The starting design is a 67-residue minibinder that lies against a bacterial restriction endonuclease subunit S, or possibly one domain of it. Its two helices rest mainly on target helices, while its second strand runs beside target loops.

Target sequence: MELERFKKLDDYLVESGLKDYDLTAKEKNVLEDFKNGLLNWSEFKIDNLFEIATGRDVIISKVTKGDIPLISHQHTNNGITEKIKQLYNRRLFNYKDTLPLADRGVFLATTQNENFHIGTRVKALKFKDGEKNIKNRLFFVGSINKLQVLFTDYSSNATDNLPNLKIKILTNKKRPNYELMETLISAIQKLVIKDIVLYVNKKING

Starting design: MIRIRVPLILFQIVSEALEILKKRGLISFLYEVTDGGIIFTIPVPDDPELEKVLEEALKKFLKKFEE

Backbone model:
């Protein structure tokens, strides 16, 4: 039923912290500073932020259908080529601390909402300092994907130099500022969702 | 149907918002990686009001990042 779909959306927004579509004062300030170039950014090597895993990857032709997302170099479906039975002789990555990066033929990082296996054209970037919430993972996905401009000709083998590539993140005194990164992502998500939430609330209340 | 170009740094923020709607059966979407960013194609079956609201929200959001 259409009303049931809108109710489930509203419940999801509450659980994700997005039901309150108004920007907080802190969110307004961070977004304004972002627009005006007043935020403090620092560059970090990928190798300084992440452990990079490759090798012993899943081969699609040898898998059985199941529940575990297999991440490949697909340009669709958040990188999920299919869901497979867990392979205990292959790595199962923790989505809370690991970002898959498709980096052969395309350069696209994502964050997942389930533990996953990777295919042969995907690297796993594991945060050295542990698990991150979804908003911080989204920030790093955006920063990593900005590197794609370096590979516009697709003939480059940029993945050989991946550990030495640098991304910009928000810092306080040259240290990662995870709270500020989270606040910026929250503000941006609210900007995307605001009018949708108002529409959903109108449907529920009317 | 909505067709909209999004900068790469905003890719998954936008795709996560669209995924919320997709999981509720309100839309589907595809994306294509290009040199100039991400192009989203977003069918909104049988709900012209939601299509209008969603397209206006995305355009308003992107305009804020151009200025």
């Amino acid at each position: 039923m259409e009303l049931e779909r809108f109710k489930k959306l509203d419940d999801y927004l509450v659980e994700s912290g997005l039901k309150d579509y108004d920007l907080t004062a802190k969110e307004k300030n961070v977004l304004e500073d972002f627009k005006n170039g007043l935020l403090n950014w620092s560059e970090f090597k990928i190798d300084n932020l992440f452990e990079i895993a490759t090798g012993r990857d899943v081969i699609i032709s040898k898998v059985t259908k199941g529940d575990i997302p297999l991440i490949s170099h697909q340009h669709t479906n958040n990188g999920i080529t299919e869901k497979i039975k867990q392979l205990y002789n292959r790595r199962l990555f923790n989505y809370k601390d690991t970002l898959p990066l498709a980096d052969r033929g395309v350069f696209l990082a994502t964050t997942q909402n389930e533990n996953f296996h990777i295919g042969t054209r995907v690297k796993a970037l594991k945060f050295k300092d542990g698990e991150k919430n979804i908003k911080n993972r989204l920030f790093f996905v955006g920063s990593i994907n900005k590197l794609q401009v370096l590979f516009t000709d697709y003939s480059s083998n940029a993945t050989d130099n991946l550990p030495n590539l640098k991304i910009k993140i928000l810092t306080n005194k040259k240290r990662p500022n995870y709270e500020l990164m989270e606040t910026l992502i929250s503000a941006i998500q609210k900007l995307v969702i605001k009018d949708i939430v108002l529409y959903v609330n109108k449907k529920i209340n009317g | 149907m909505i067709r909209i170009r999004v900068p790469l740094i905003l890719f998954q923020i936008v795709s996560e918002a669209l995924e919320i709607l997709k999981k509720r059966g309100l839309i589907s979407f595809l994306y294509e990686v290009t040199d100039g960013g991400i192009i989203f194609t977003i069918p909104v079956p049988d709900d012209p009001e939601l299509e209008k609201v969603l397209e206006e929200a995305l355009k308003k959001f992107l305009k804020k990042f151009e200025e």

On the binder's first helix, Gln12 hydrogen bonds to target Asn78 and the backbone of Thr111. On its second, Phe61 and Phe65 cover a hydrophobic patch around target Ile188. All structures and binding effects described here, however plausible, are computed predictions and have not been measured. Each trial is compared with the template, meaning the best design so far.

Trial 1 puts alanine in place of binder Ile13, which rests against target Ile188 and Gln189. The variant is predicted to bind less strongly than the template and is dropped. Alanine only grazes target Leu138 and Gln189, so its methyl group is probably too small to fill the space that isoleucine occupies.

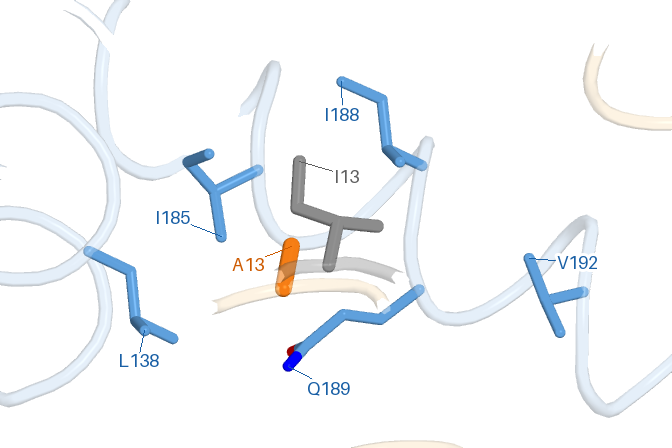
Alanine in place of Ile13 near target Ile188 and Gln189, with the old side chain gray, the new one orange and target residues blue. Only one of the repeated predictions is pictured each time, with dashes for its possible hydrogen bonds; only those that persist from model to model count as bonds in the text.

Trial 2 puts isoleucine in place of Val53, which touches target Tyr199 from the binder's second helix. Computed scoring places it above the template, and it becomes the new template. Ile53 keeps Tyr199 and reaches target Val200 and Lys203, suggesting that the extra carbon covers more nonpolar surface. The pose also shifts, making and breaking contacts elsewhere, so the benefit may not be purely local.

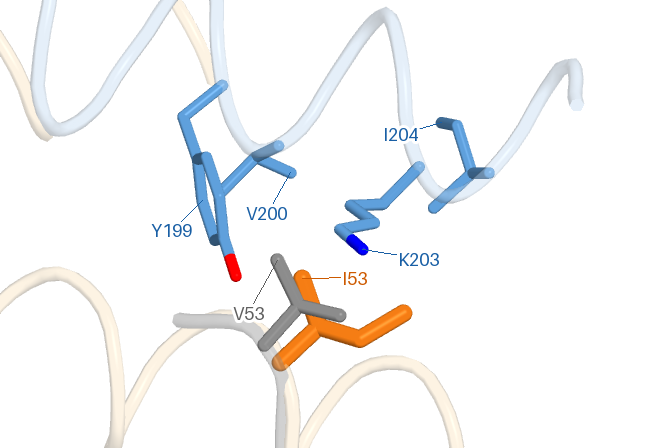
Isoleucine in place of Val53 beside target Tyr199, Val200 and Lys203, with the old binder laid onto the new pose.

Trial 3 puts glutamine in place of Gly36, a binder loop residue that brushes target Val149. Here the substitution keeps predicted binding steady, and the template stays. Glutamine finds no lasting partner on the target, which may be why its added length makes little difference.

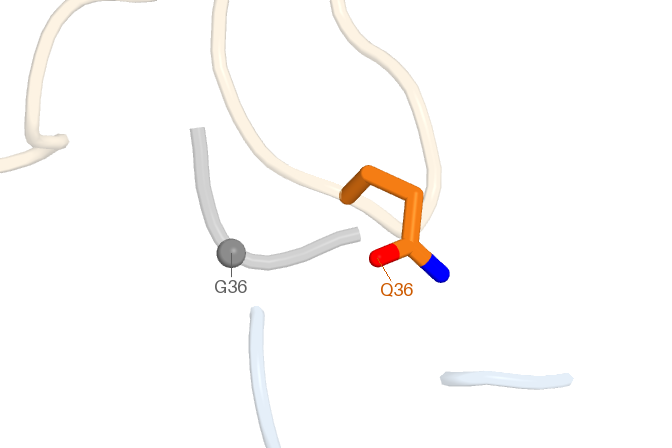
Glutamine in place of Gly36, with the old binder laid onto the new pose and no target residue close enough to draw.

Trial 4 puts valine in place of binder Ile9, lysine in place of Gln12, alanine in place of Lys23 and tyrosine in place of Phe65. Ile9 touches target Gly142, and Lys23 has no stable contact. Gln12 makes its two hydrogen bonds amid target Thr110, Thr111 and Leu138, while Phe65 meets target Leu31, Phe34, Ile188 and Leu191. The variant is predicted to bind far less strongly and is discarded.

Val9 adds target Lys146, and Ala23 stays clear of the target. Lys12 keeps Asn78 and Leu138 but loses both threonines, including the backbone bond, and Tyr65 leaves the hydrophobic patch. These two losses are the likeliest causes, though neither is isolated.

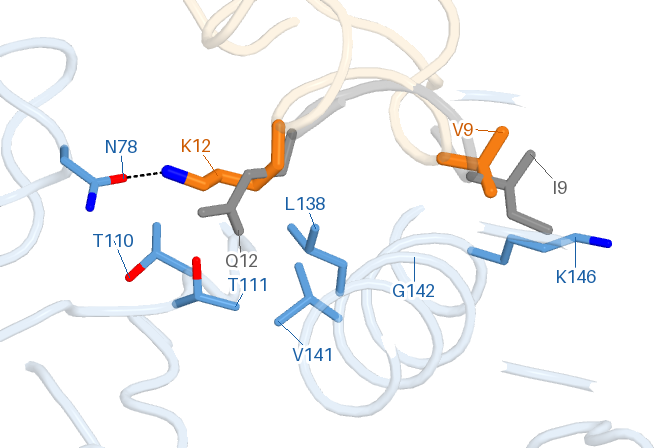
Lysine in place of Gln12 and valine in place of Ile9, with target Asn78, Thr110, Thr111, Gly142 and Lys146.

Trial 5 puts tyrosine in place of Val33, which sits on the binder's second strand against target Val106, Leu108 and Gln148. Computed scoring places it far below the template, so valine stays. Tyr33 keeps Val106 and hydrogen bonds to Gln148, but loses Leu108, and the pose shifts. The ring is probably too bulky for this site, and the new hydrogen bond does not compensate.

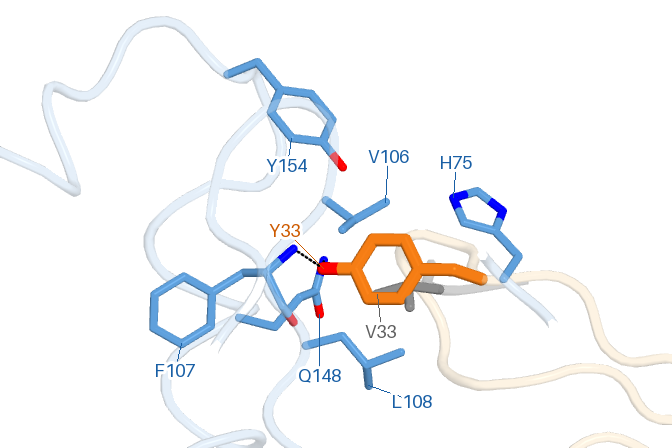
Tyrosine in place of Val33 among target Val106, Leu108 and Gln148.

Trial 6 puts leucine in place of Ile20, which meets target Val197 from the binder's first helix. Here predicted binding holds about steady, and the substitution is not kept. Leucine leans on target Tyr12 instead, apparently trading one hydrophobic contact for a comparable one.

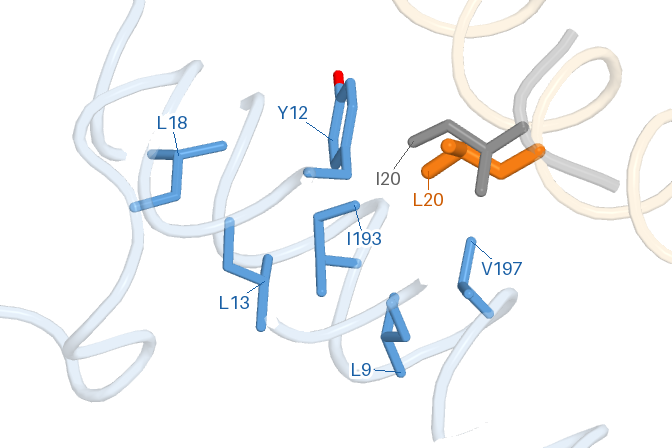
Leucine in place of Ile20, with target Tyr12 and Val197.

Trial 7 puts aspartate in place of binder Ile9, which touches target Gly142, and asparagine in place of the terminal Glu67, which skims target Lys35. The variant is predicted to bind more strongly, and both substitutions enter the template. Asp9 contacts target Gly142 and Lys146, while Asn67 has no lasting contact. A negative charge near Lys146 may help, but no salt bridge appears, and the two effects cannot be separated.

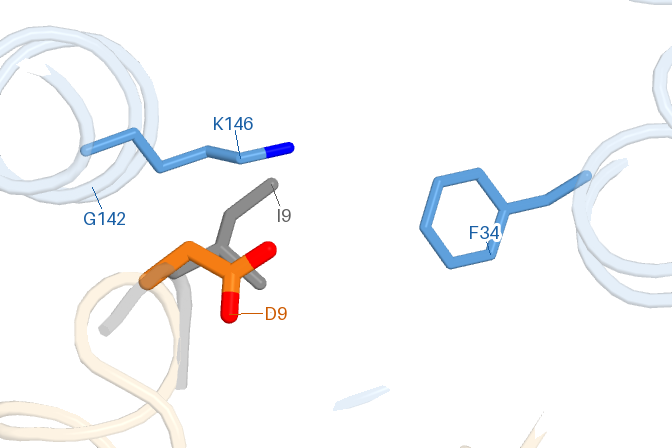
Aspartate in place of Ile9 near target Gly142 and Lys146.

Trial 8 puts alanine in place of binder Leu8, tyrosine in place of Arg24, phenylalanine in place of Leu26 and tyrosine in place of Lys64. Leu8 touches target Asn145 and Gln148, and Arg24 touches target Leu9 and hydrogen bonds to Asn201. Leu26 meets target Ile204, and Lys64 forms a salt bridge with target Asp195. Computed scoring places the variant above the template, and all four are carried forward.

Ala8 keeps both neighbours. Tyr24 lies against target Lys8, Leu9 and Tyr12, and Phe26 against Arg5, Phe6 and Leu9 on the same helix. Tyr64 rests on target Lys35 and Leu191, with a backbone hydrogen bond to Lys35. Broad aromatic contact with nonpolar surfaces, including the stems of lysine and arginine, plausibly outweighs the lost polar pairings, though no single substitution can be credited.

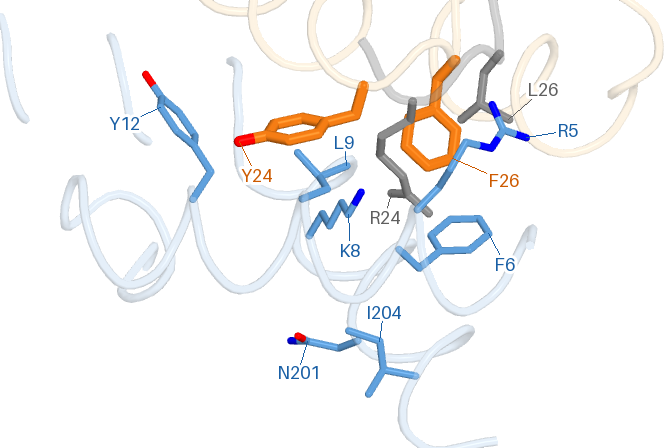
Tyrosine in place of Arg24 and phenylalanine in place of Leu26, with target Arg5, Phe6, Lys8, Leu9 and Tyr12.

Trial 9 puts arginine in place of binder Asp9, which contacts target Gly142 and Lys146, and leucine in place of Phe11, which rests on target Leu108. Here the pair lowers predicted binding and is dropped. Arg9 loses Lys146, Leu11 keeps Leu108, and binder Tyr31 loses its bonds to the backbone of target His75 and Gly79. Repulsion from Lys146 would fit the result with aspartate, but the smaller side chain at position 11 could also be responsible.

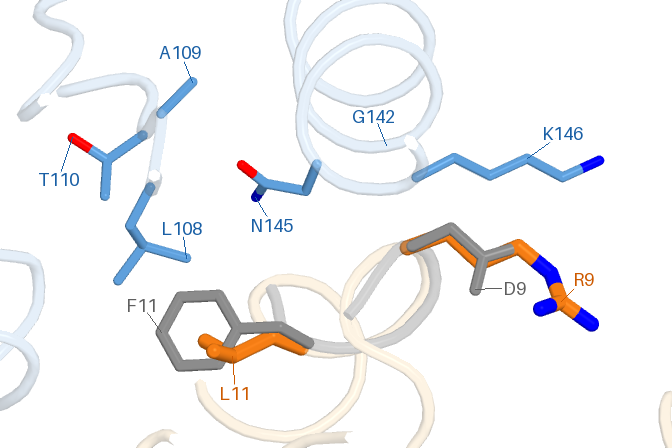
Arginine in place of Asp9 and leucine in place of Phe11, with target Leu108, Gly142 and Lys146.

Trial 10 puts leucine in place of binder Ala17, which touches target Val192. The variant is predicted to bind about as strongly as the template, which is retained. Leucine reaches target Ile193 and Ile196, but binder Leu21 loses Ile196 and binder Ile13 loses Gln189. The added bulk seems to redistribute contact without a net gain.

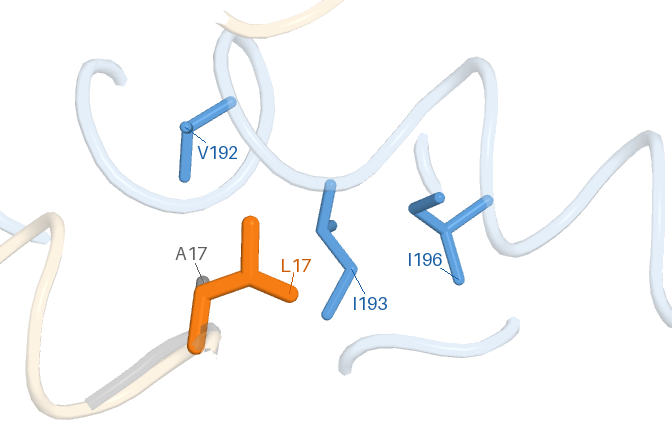
Leucine in place of Ala17 beside target Val192, Ile193 and Ile196.

Trial 11 puts aspartate in place of binder Thr34 and serine in place of Gly37, both of which only skim target Gln148. Computed scoring places the pair level with the template, and neither is kept. The new residues remain just as peripheral, which may explain the tie, although the backbone of binder Gly36 gains a hydrogen bond to Gln148.

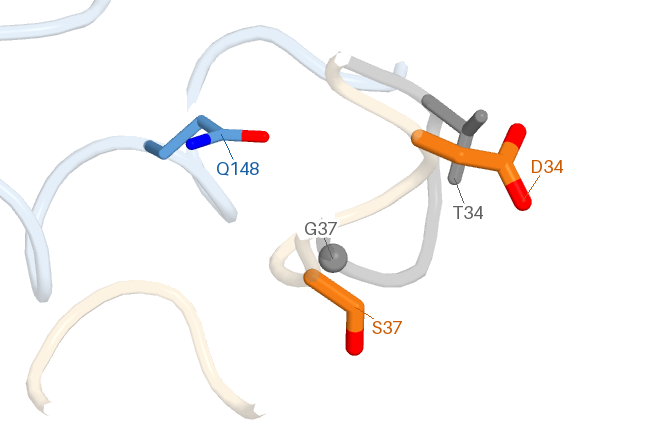
Aspartate in place of Thr34 and serine in place of Gly37 near target Gln148.

Trial 12 puts tyrosine in place of binder Phe26 and glutamine in place of Phe65. Phe26 lies against target Arg5, Phe6 and Leu9, and Phe65 against target Phe34, Ile188 and Leu191. Here the substitutions lower predicted binding and are set aside. Tyr26 keeps its neighbours and adds hydrogen bonds to the backbone of Arg5 and Phe6, whereas Gln65 hardly reaches its patch. As in trial 4, a more polar residue at position 65 loses hydrophobic contact, a likely cost, though Tyr26 may contribute.

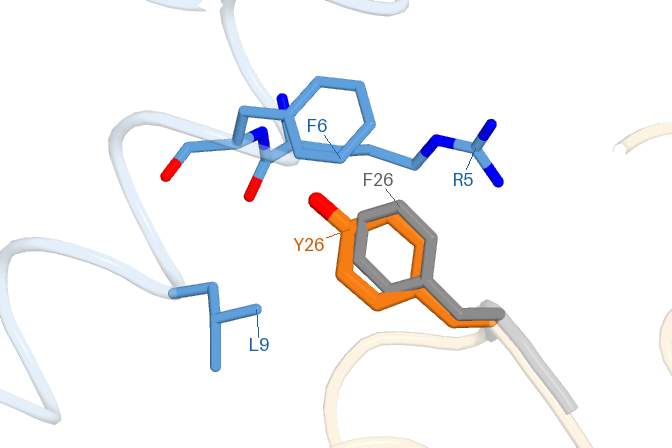
Tyrosine in place of Phe26 beside target Arg5, Phe6 and Leu9.

Trial 13 puts glutamine in place of binder Tyr24, methionine in place of Phe26, proline in place of Val33 and serine in place of Gly37. Tyr24 and Phe26 cover the target helix from Arg5 to Tyr12, Val33 touches target His75 and Leu108, and Gly37 brushes target Gln148. The variant is predicted to bind about as strongly as the template and is not adopted.

Gln24 exchanges target Tyr12 for Arg5, and Met26 keeps the phenylalanine's partners. Pro33 adds target Val106, and Ser37 bonds to Gln148 through its backbone. Rings at positions 24 and 26 thus seem replaceable, and compact proline appears to fit at 33, although gains and losses could be cancelling.

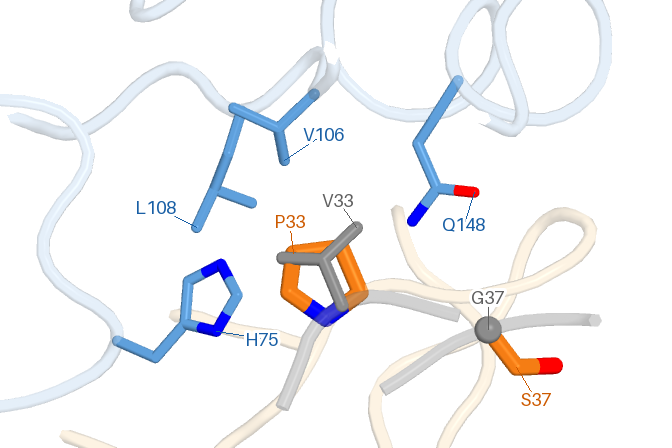
Proline in place of Val33 and serine in place of Gly37, with target His75, Val106, Leu108 and Gln148.

Trial 14 puts lysine in place of binder Tyr24, tyrosine in place of Phe26, glutamate in place of Leu30 and arginine in place of Lys60. Tyr24 and Phe26 cover that same target helix, Leu30 grazes target Thr76, and Lys60 forms a salt bridge with target Asp195. Computed scoring places the variant below the template, which stays.

Lys24 and Tyr26 keep their neighbours and bond to the backbone of target Lys8 and Arg5, respectively. Glu30 makes no lasting contact, and Arg60 preserves the salt bridge. Binder Gly25, however, loses its backbone bond to Arg5. The contacts do not single out a cause, but a positive charge near Lys8 or a partly buried hydroxyl at position 26 could be costly.

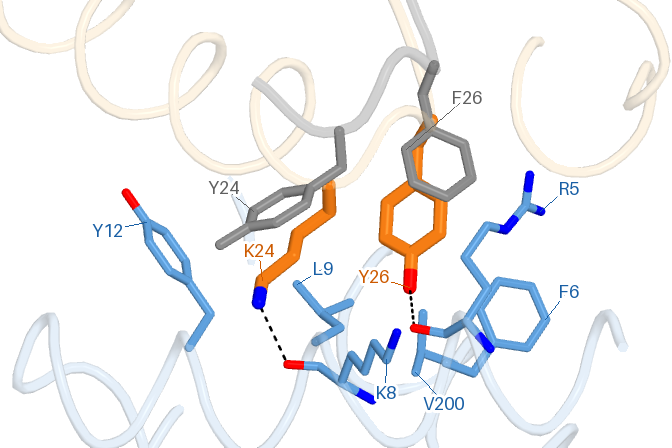
Tyrosine in place of Phe26 and lysine in place of Tyr24, with target Arg5, Phe6, Lys8, Leu9 and Tyr12.

Trial 15 puts isoleucine in place of binder Glu32, which skims target His75, and serine in place of Asp35, which touches target Thr152. Here predicted binding stays about the same, and neither is carried forward. Each new residue keeps its predecessor's contact, suggesting that these negative charges matter little.

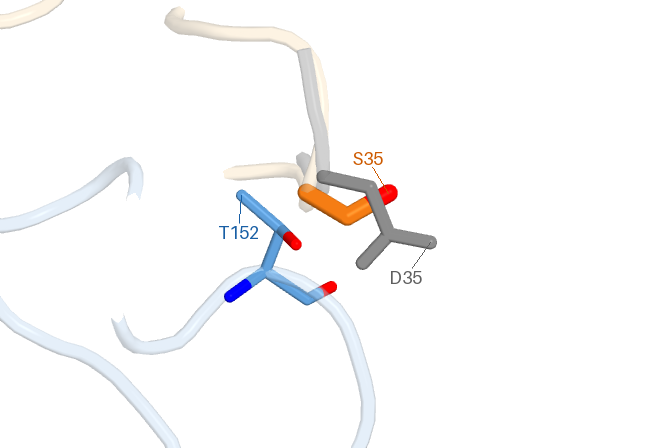
Serine in place of Asp35 beside target Thr152.

Trial 16 puts glycine in place of Asp35, the binder loop residue against target Thr152. The variant is predicted to bind about as strongly as the template, so aspartate remains. Glycine scarcely reaches Thr152, implying that this contact contributes little.

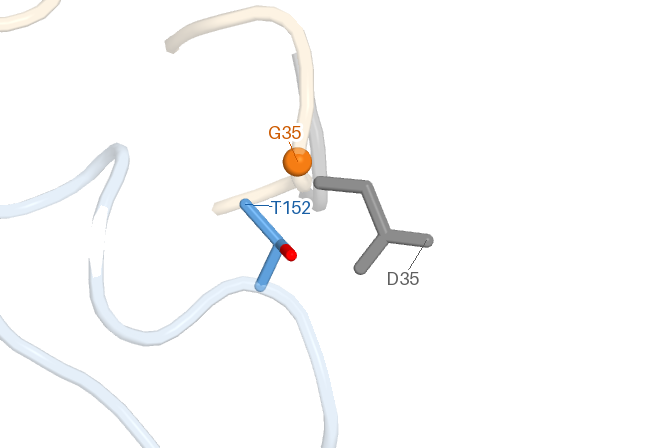
Glycine in place of Asp35 near target Thr152.

Trial 17 puts aspartate in place of binder Glu32, which lightly touches target His75. Computed scoring places it level with the template, and it is not kept. The shorter acid makes the same faint contact, as might be expected at the rim of the interface.

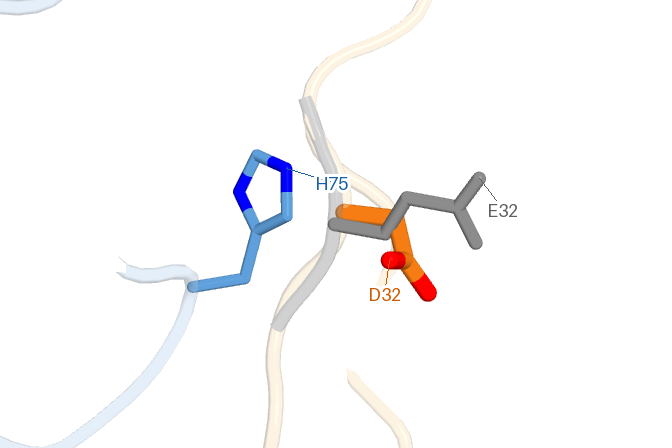
Aspartate in place of Glu32 near target His75.

Trial 18 puts serine alone in place of binder Asp35, next to target Thr152. Here the substitution keeps predicted binding steady, leaving the template unchanged. Serine retains Thr152, while binder Tyr31 trades a bond to the backbone of target His75 for one to that of Asn78. Position 35 appears indifferent among the small residues tried.

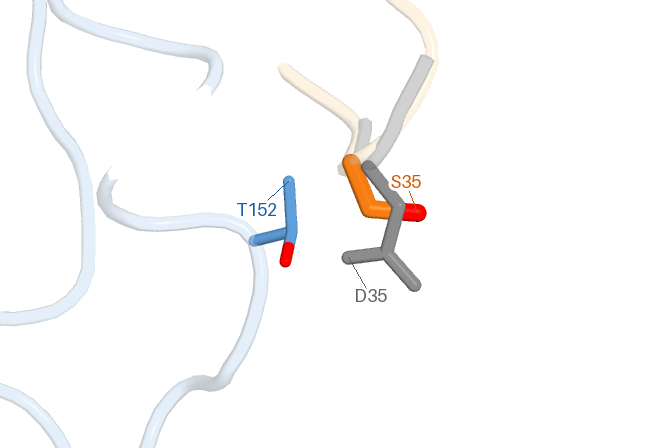
Serine in place of Asp35, with target Thr152.

The best design overall is the template from trial 8, carrying Ala8, Asp9, Tyr24, Phe26, Ile53, Tyr64 and Asn67. It is predicted to bind far more strongly than the starting design, and its interface is modelled with confidence.

Final design: MIRIRVPADLFQIVSEALEILKKYGFISFLYEVTDGGIIFTIPVPDDPELEKILEEALKKFLKYFEN

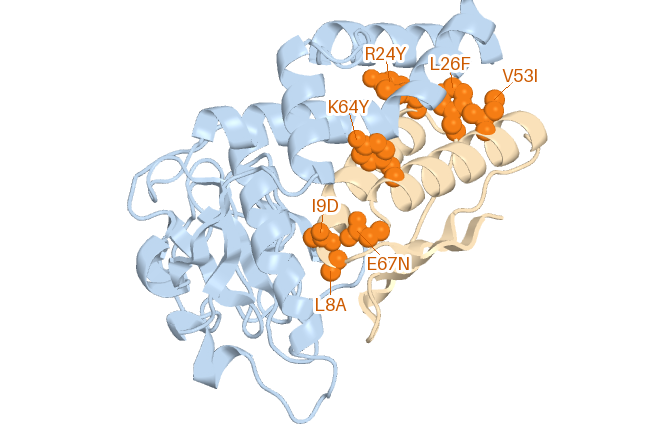
The whole final complex, with the target pale blue, the binder pale orange and side chains that differ from the start as orange spheres.

The predictions favor a binder that covers the target helix from Ile185 to Tyr199 with well-fitted hydrophobic side chains. The clearest evidence is for isoleucine at binder positions 13 and 53, where smaller residues fare worse. Phe61 and Phe65 cover the patch around target Ile188 and Leu191, with Tyr64 alongside. Against the target helix from Arg5 to Tyr12, the predictions favor large uncharged residues at binder positions 24 and 26, such as tyrosine and phenylalanine. They also favor a compact residue at position 33, near target Leu108.

Among polar contacts, the favored design keeps Gln12 bonded to target Asn78 and Thr111, Tyr31 bonded to the backbone of target His75, and Lys60 paired with target Asp195. It also places Asp9 near target Lys146, though none of these is tested alone. Binder positions 32 and 34 to 37 tolerate the changes tried.

The predictions argue most directly against alanine at position 13 and a bulky ring at 33. Less certainly, since these come only in combinations, they disfavor positive charge at 9, 12 or 24, tyrosine at 26 and more polar residues at 65. Against this target, an added hydrogen bond is not expected to make up for a poorer fit.